# Reshaping a minibinder for a helix-turn-helix protein

The target, a DNA-binding HTH domain-containing protein from an Acidobacteriota bacterium, possibly one domain of it: MRNRLEMIIAEMLEMGIRLPLARKDFEKAYLRLALEKNHGHRLATARSLGIHRNTLKNKLVKHRLSAISGNGKGRVRRAGEADSPRRKN

The starting binder, 77 residues long: SPRAENIFKRLKDLENEVIDEIRRAKKSGDIDEKKIAELKEMLVEVVMLIISLAEYVGGNSPEIKKAAEKAIKVLLN

Modelled complex:
Amino acid sequence: MRNRLEMIIAEMLEMGIRLPLARKDFEKAYLRLALEKNHGHRLATARSLGIHRNTLKNKLVKHRLSAISGNGKGRVRRAGEADSPRRKN
Amino acid sequence: SPRAENIFKRLKDLENEVIDEIRRAKKSGDIDEKKIAELKEMLVEVVMLIISLAEYVGGNSPEIKKAAEKAIKVLLN
């Protein structure tokens, strides 16, 4: 499989096809489907992706996906924990 | 473009073969996590090439969208 993939990559490079443009569209689709799998829960989504919740927040803003993460309040949980998201300017 | 269509077919075939290998590896009685991670990295490469080809030809066909979503669903499991 690796040899076939490398031959295709070489052909696409000869055609002048650039990979950086594809990463943006792929990342958007990946984040959208990850949110769907986690029912819009940002913290659960960030954990399933292996990234910090603030990293996910920034990526959702970048791709204009912030509205999709809906009102998915999951299971009730504990009192007393401050849940202020971290913000960076 | 016959060249782009040929490359797209070969990428779809490769995507399906990688997905099948991931599924077989997950059904093994002795799951090899390193092998699954390597296969998932290859699946990402294949999907990125499919999307790059689609952008190059100026199209966002339903076929290309389906191929990317199929792979992403496997990656998320």

The site on the target is mostly helical. It mixes nonpolar residues, including Leu5, Ile8, Met12, Phe26 and Tyr30, with charged ones such as Arg4, Glu11, Asp25 and Arg32.

Every structure and binding effect here is computed, not measured. Each round changes the working design, the best binder so far. At first that is the starting binder, which cannot be placed reliably on the target.

## Round 1: Positions 3 and 42

The binder's Arg3, in helix 1, and Met42, in helix 2, have no known partners. What do p.Arg3Met and p.Met42Tyr do to the interaction?

Nothing notable is predicted. Removing a charge and adding a ring leaves the placement uncertain, and the starting binder stays.

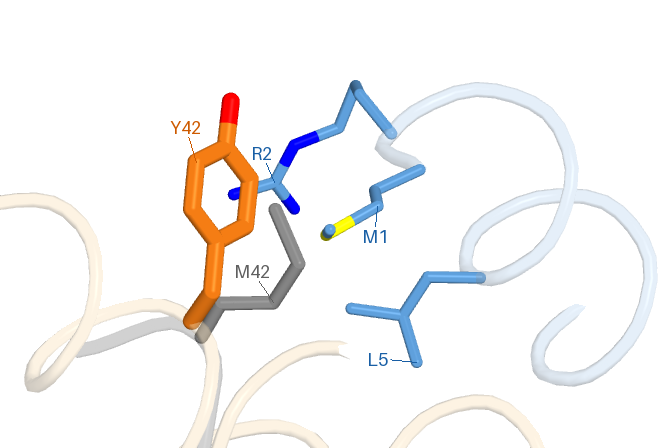
The p.Met42Tyr change beside the target's Met1, Arg2 and Leu5, with the old side chain gray, the new one orange and target residues blue. Each close-up shows one of several predicted models, with close polar atoms joined by dashes; some don't hold up in repeat predictions, and the text doesn't count them.

## Round 2: Positions 11 and 75

The binder's Leu11, in helix 1, and Leu75, in helix 3, also lack assigned contacts. Is binding gained or reduced with p.Leu11Phe and p.Leu75Met?

Predicted binding is reduced, so both are dropped. Each stays hydrophobic while altering shape, but without a dependable structure the cause is unclear.

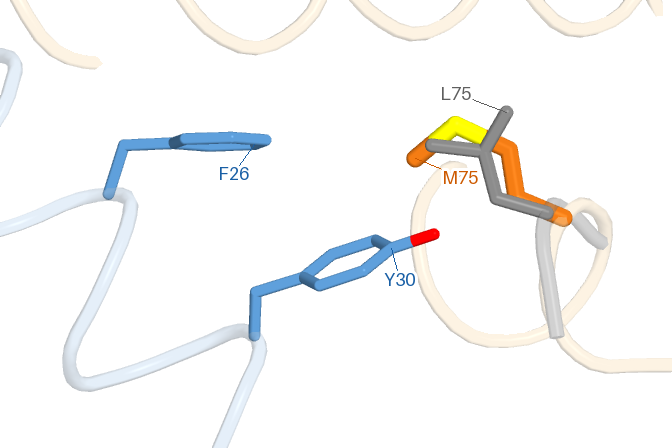
The p.Leu75Met change near the target's Phe26 and Tyr30.

## Round 3: Positions 11, 14 and 53

Three binder leucines, two in helix 1 and one in helix 2, still have no defined partners. How do p.Leu11Tyr, p.Leu14Met and p.Leu53Glu compare with the working design?

The variant is predicted to underperform it and is discarded. Its position remains unresolved, and the effects of the ring, the flexible chain and the new charge cannot be separated.

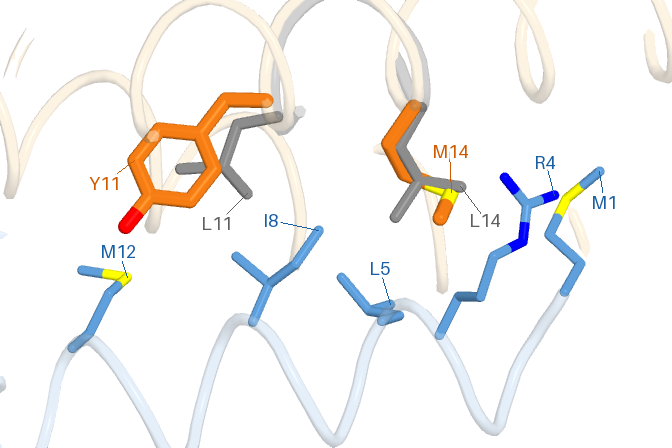
The p.Leu14Met and p.Leu11Tyr changes with the target's Met1, Arg4, Leu5, Ile8 and Met12.

## Round 4: Position 75

What does p.Leu75Ala, which trims this still unplaced helix 3 side chain to a methyl group, do to the interaction?

The modelled interaction stays about the same, and leucine is retained. With neither version docked convincingly, this says little about the position.

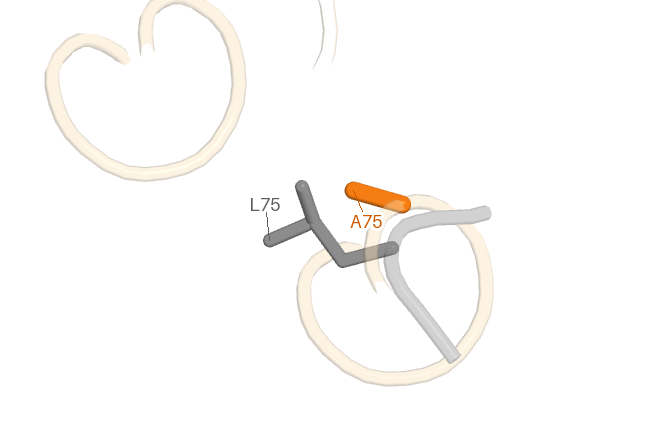
The p.Leu75Ala change, with the old binder laid onto the new pose and no target residue close enough to draw.

## Round 5: Position 69

The binder's Glu69, in helix 3, has no established partner. Is binding gained or reduced with p.Glu69Gln?

Neither, by prediction. Neutralizing the acid while keeping its size does not settle the placement, and glutamate stays.

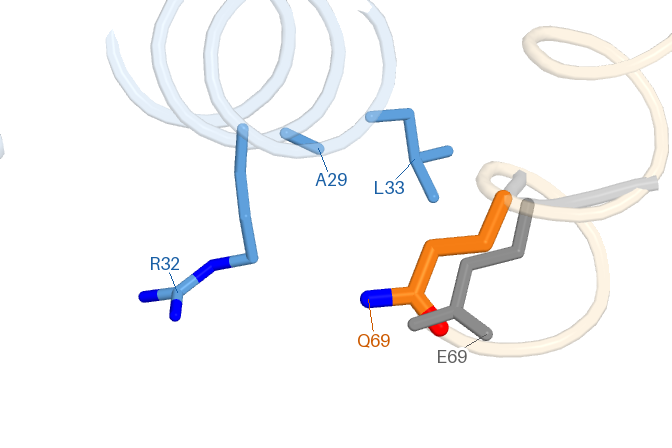
The p.Glu69Gln change near the target's Ala29, Arg32 and Leu33.

## Round 6: Positions 17, 52 and 69

The binder's Glu17, Ser52 and Glu69 sit one in each helix, with contacts unknown. How do p.Glu17Leu, p.Ser52Asp and p.Glu69His fare against the working design?

They are expected to fall short of it, and none is kept. Two acids disappear and another appears, but no trustworthy structure shows which matters.

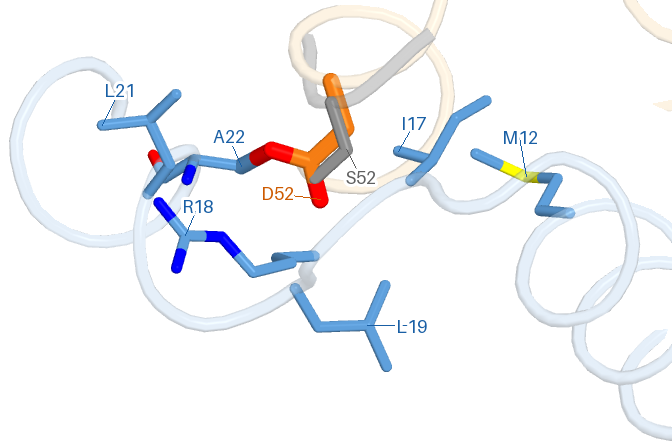
The p.Ser52Asp change among the target's Met12, Ile17, Arg18, Leu19, Leu21 and Ala22.

## Round 7: Position 11

The binder's Leu11 still has no identifiable partner. What does p.Leu11Glu, putting an acid in its place on helix 1, do to the interaction?

It tightens the predicted interaction and joins the working design. The binder now takes a credible position, with its Glu11 against the target's Ile8. Glutamate may suit an interface edge, where its carbon stem can touch the target while its charge stays in water. That would fit the poorer variants carrying phenylalanine or tyrosine here, though both had other changes.

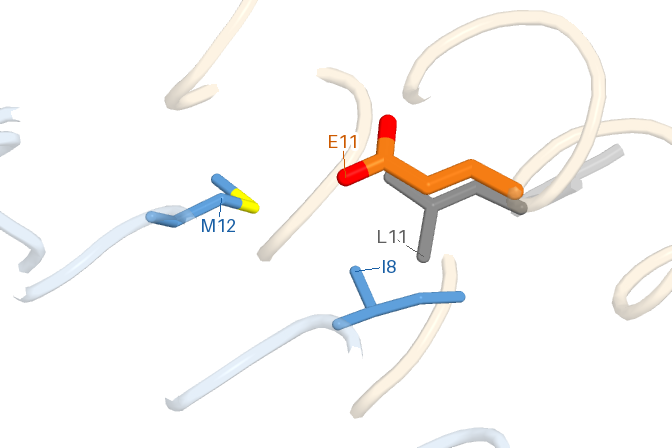
The p.Leu11Glu change beside the target's Ile8 and Met12.

## Round 8: Positions 17 and 48

The binder's Glu17 forms a salt bridge with the target's Arg4, while its Met48, in helix 2, rests against the target's Ala22, Arg23 and Phe26. Is binding gained or reduced with p.Glu17Asp and p.Met48Ile?

Predicted binding is gained, and both carry forward. Asp17 keeps the bridge, and Ile48 keeps Arg23 and Phe26. The binder's Leu75 shifts from the target's Tyr30 to Phe26, and its Tyr56 loses a hydrogen bond to the target's Met15 backbone. Less flexible side chains may cost less to fix in place, but neither change can be credited alone.

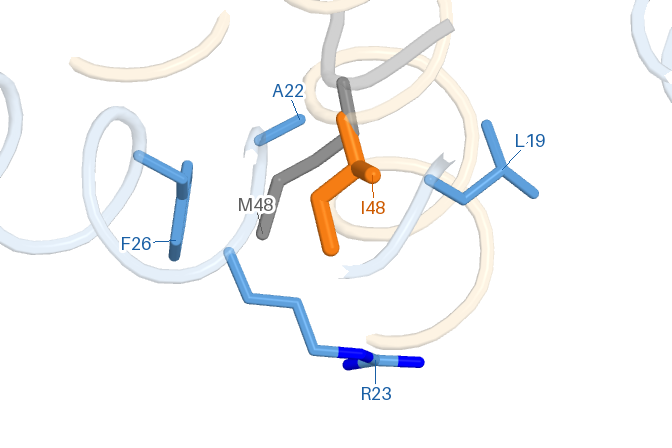
The p.Met48Ile change with the target's Leu19, Ala22, Arg23 and Phe26.

## Round 9: Position 51

The binder's Ile51, in helix 2, meets the target's Ala22, Asp25 and Phe26. How does p.Ile51Phe compare with the working design?

It is predicted to underperform, so isoleucine stays. The ring keeps those partners and also reaches the target's Ala29. It may be too bulky for the space, since touching more need not mean fitting better.

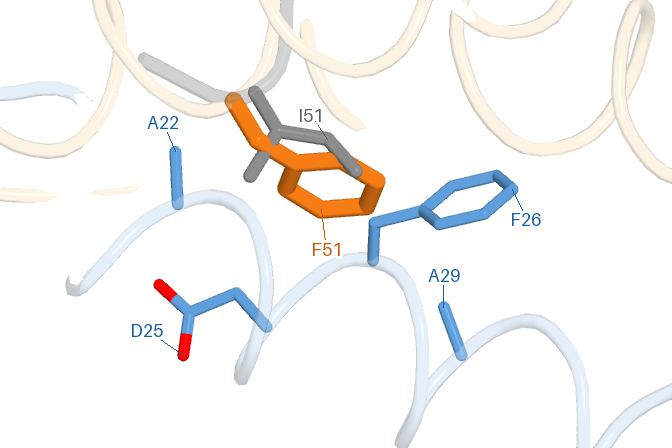
The p.Ile51Phe change against the target's Ala22, Asp25, Phe26 and Ala29.

## Round 10: Position 47

The binder's Val47, also in helix 2, leans on the target's Phe26. What does p.Val47Ala do to the interaction?

It tightens the modelled interaction and is adopted. Ala47 still touches Phe26, so the contacts offer no explanation. Alanine favors helices more than branched valine does, and it may give the ring more room.

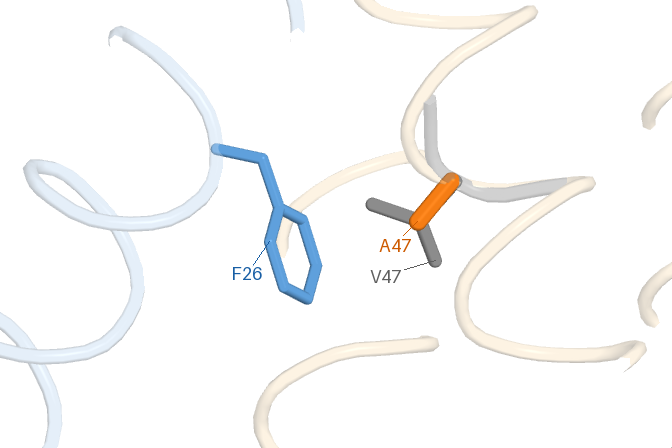
The p.Val47Ala change next to the target's Phe26.

## Round 11: Positions 7, 45 and 55

In helix 1, the binder's Ile7 touches the target's Met12 and Met15. In helix 2, its Glu45 pairs with the target's Arg2 and touches Leu5, while its Glu55 lies near the target's like-charged Asp25. Is binding gained or reduced with p.Ile7Phe, p.Glu45Gln and p.Glu55Tyr?

It is gained, by prediction, and all three are kept. Phe7 adds the target's Glu11 to its partners, and Gln45 keeps Leu5 but gives up the salt bridge. Tyr55 lies against the target's Leu21 and hydrogen-bonds to Asp25.

Elsewhere, the binder's Leu53 reaches the target's Met12, its Leu49 leaves the target's Leu19, and its Arg3 loses a salt bridge to the target's Glu14. Replacing repulsion with a hydrogen bond plausibly helps, as may the broader ring at position 7, but no change is tested alone.

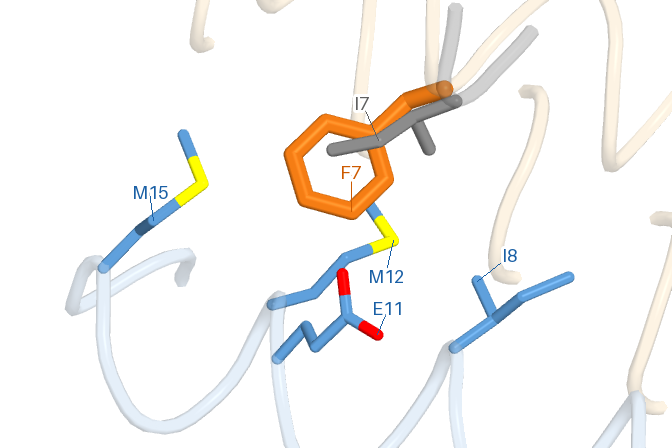
The p.Ile7Phe change with the target's Ile8, Glu11, Met12 and Met15.

## Round 12: Positions 4 and 51

The binder's Ala4, in helix 1, has no consistent partner, and its Ile51 still meets the target's Ala22, Asp25 and Phe26. How do p.Ala4Thr and p.Ile51Phe measure up to the working design?

They are predicted to fall far below it and are dropped. Thr4 finds no lasting partner either. Phe51 again adds the target's Ala29, while the binder's Leu53 loses the target's Met12, perhaps because helix 2 shifts.

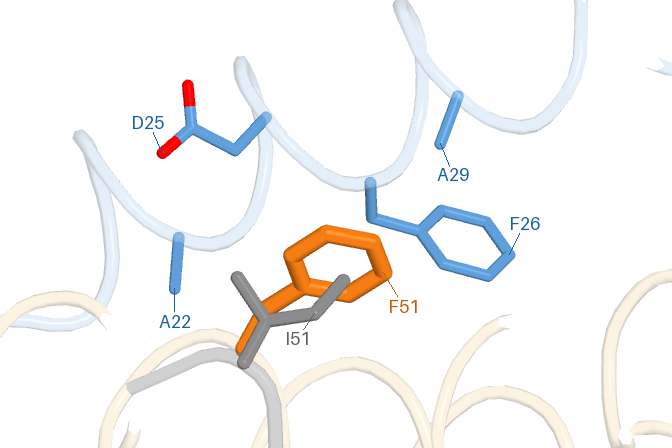
The p.Ile51Phe change beside the target's Ala22, Asp25, Phe26 and Ala29.

## Round 13: Position 51

With the binder's Ile51 in those same surroundings, what does p.Ile51Phe alone do to the current interaction?

It greatly loosens the predicted interaction and is rejected. The same contacts are gained and lost as in round 12, so the ring suffices for a large drop without the threonine. Crowding remains a plausible cause.

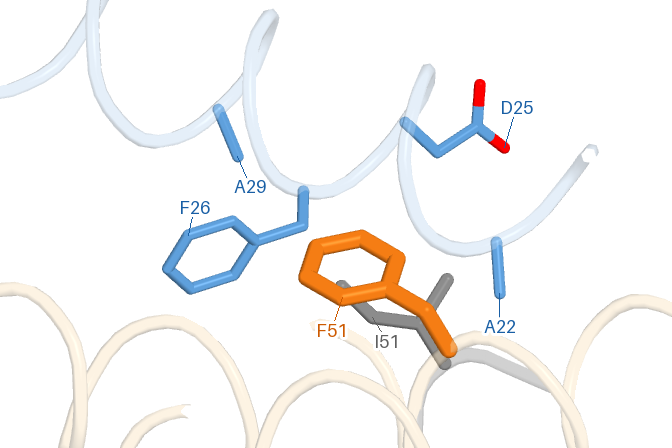
The p.Ile51Phe change with the target's Ala22, Asp25, Phe26 and Ala29.

## Round 14: Position 14

The binder's Leu14, in helix 1, nestles against the target's Met1, Arg4 and Leu5. Is binding gained or reduced with p.Leu14Trp?

Predicted binding is sharply reduced, so leucine remains. Trp14 trades Met1 for the target's Ile8, which the binder's Arg10 and Glu11 both lose. The binder's Met42 also leaves the target's Arg2, though its Tyr55 gains the target's Ala22. The large indole seems to displace its neighbors.

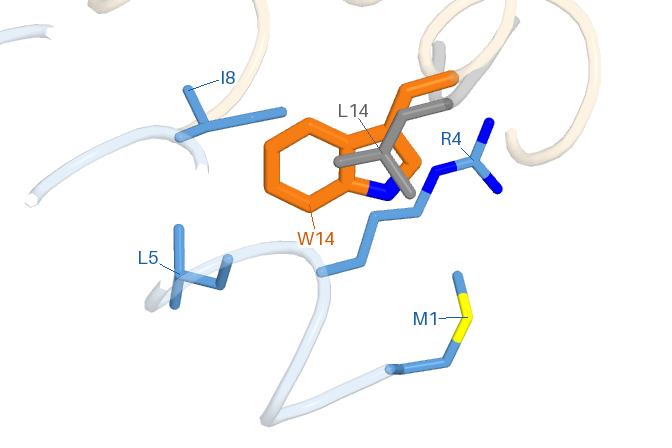
The p.Leu14Trp change near the target's Met1, Arg4, Leu5 and Ile8.

## Round 15: Position 14

The binder's Leu14 still contacts the target's Met1, Arg4 and Leu5. How does p.Leu14Pro compare with the working design?

It is expected to underperform by a wide margin and is discarded. The binder can no longer be placed reliably. Proline lacks the backbone hydrogen a helix needs, so it probably distorts helix 1 as well as removing leucine's reach.

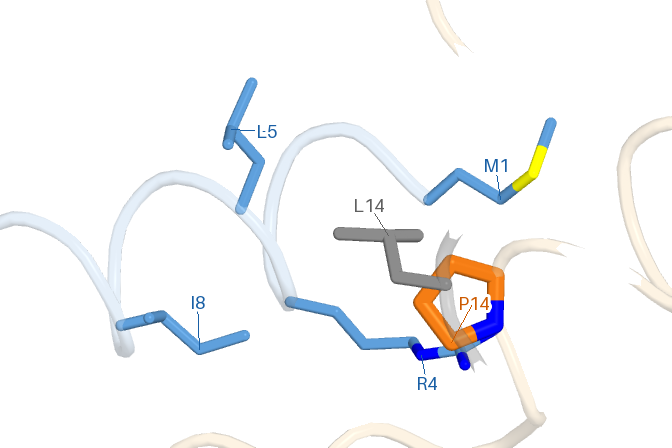
The p.Leu14Pro variant laid onto the earlier design's pose, with the target's Met1, Arg4, Leu5 and Ile8.

## Round 16: Positions 9, 51 and 77

The binder's Lys9, in helix 1, has no regular partner, its Ile51 meets the target's Ala22, Asp25 and Phe26, and its terminal Asn77 grazes the target's Lys37. What do p.Lys9Arg, p.Ile51Phe and p.Asn77Asp do to the interaction?

They loosen the modelled interaction, and none is kept. Arg9 stays unengaged, Asp77 only brushes Lys37, and Phe51 again reaches the target's Ala29. The binder's Leu53 loses the target's Met12, while its Leu75 regains the target's Tyr30. The drop is milder than in round 13, so the other changes may partly offset the ring.

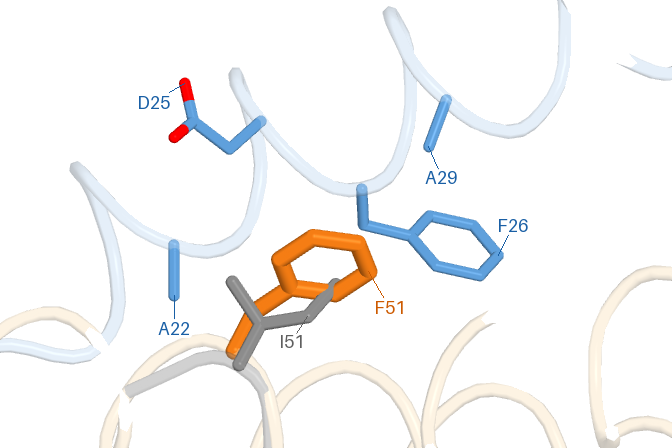
The p.Ile51Phe change among the target's Ala22, Asp25, Phe26 and Ala29.

## What this target wants

The best design, from round 11, is predicted to bind far better than the start, with a confidently modelled interface. It carries p.Ile7Phe, p.Leu11Glu, p.Glu17Asp, p.Glu45Gln, p.Val47Ala, p.Met48Ile and p.Glu55Tyr.

Its sequence: SPRAENFFKREKDLENDVIDEIRRAKKSGDIDEKKIAELKEMLVQVAILIISLAYYVGGNSPEIKKAAEKAIKVLLN

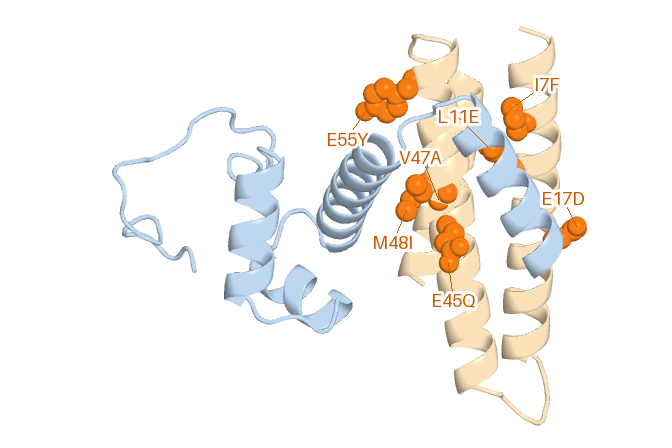
The whole final complex, with the target pale blue, the binder pale orange and side chains that differ from the start as orange spheres.

The predictions favor a closely fitted hydrophobic core. The target's Phe26 is surrounded by the binder's Val44, Ala47, Ile48, Ile51, Ile72 and Leu75, with small alanine preferred to valine at 47. The binder's Phe7, Leu49 and Leu53 cover the target's Met12, its Leu14 fits against the target's Leu5, and its Leu76 lies along the target's Tyr30 and Leu33.

Around that core, they favor glutamate at binder position 11 and polar partners for the target's charges: the binder's Asp17 for Arg4, Arg10 for Glu11, Glu69 for Arg32 and Tyr55 for Asp25. Several of these core and edge residues are never tested individually.

The predictions disfavor phenylalanine at binder position 51 and tryptophan or proline at 14. Less certainly, they argue against rings at 11 and an acid at 55.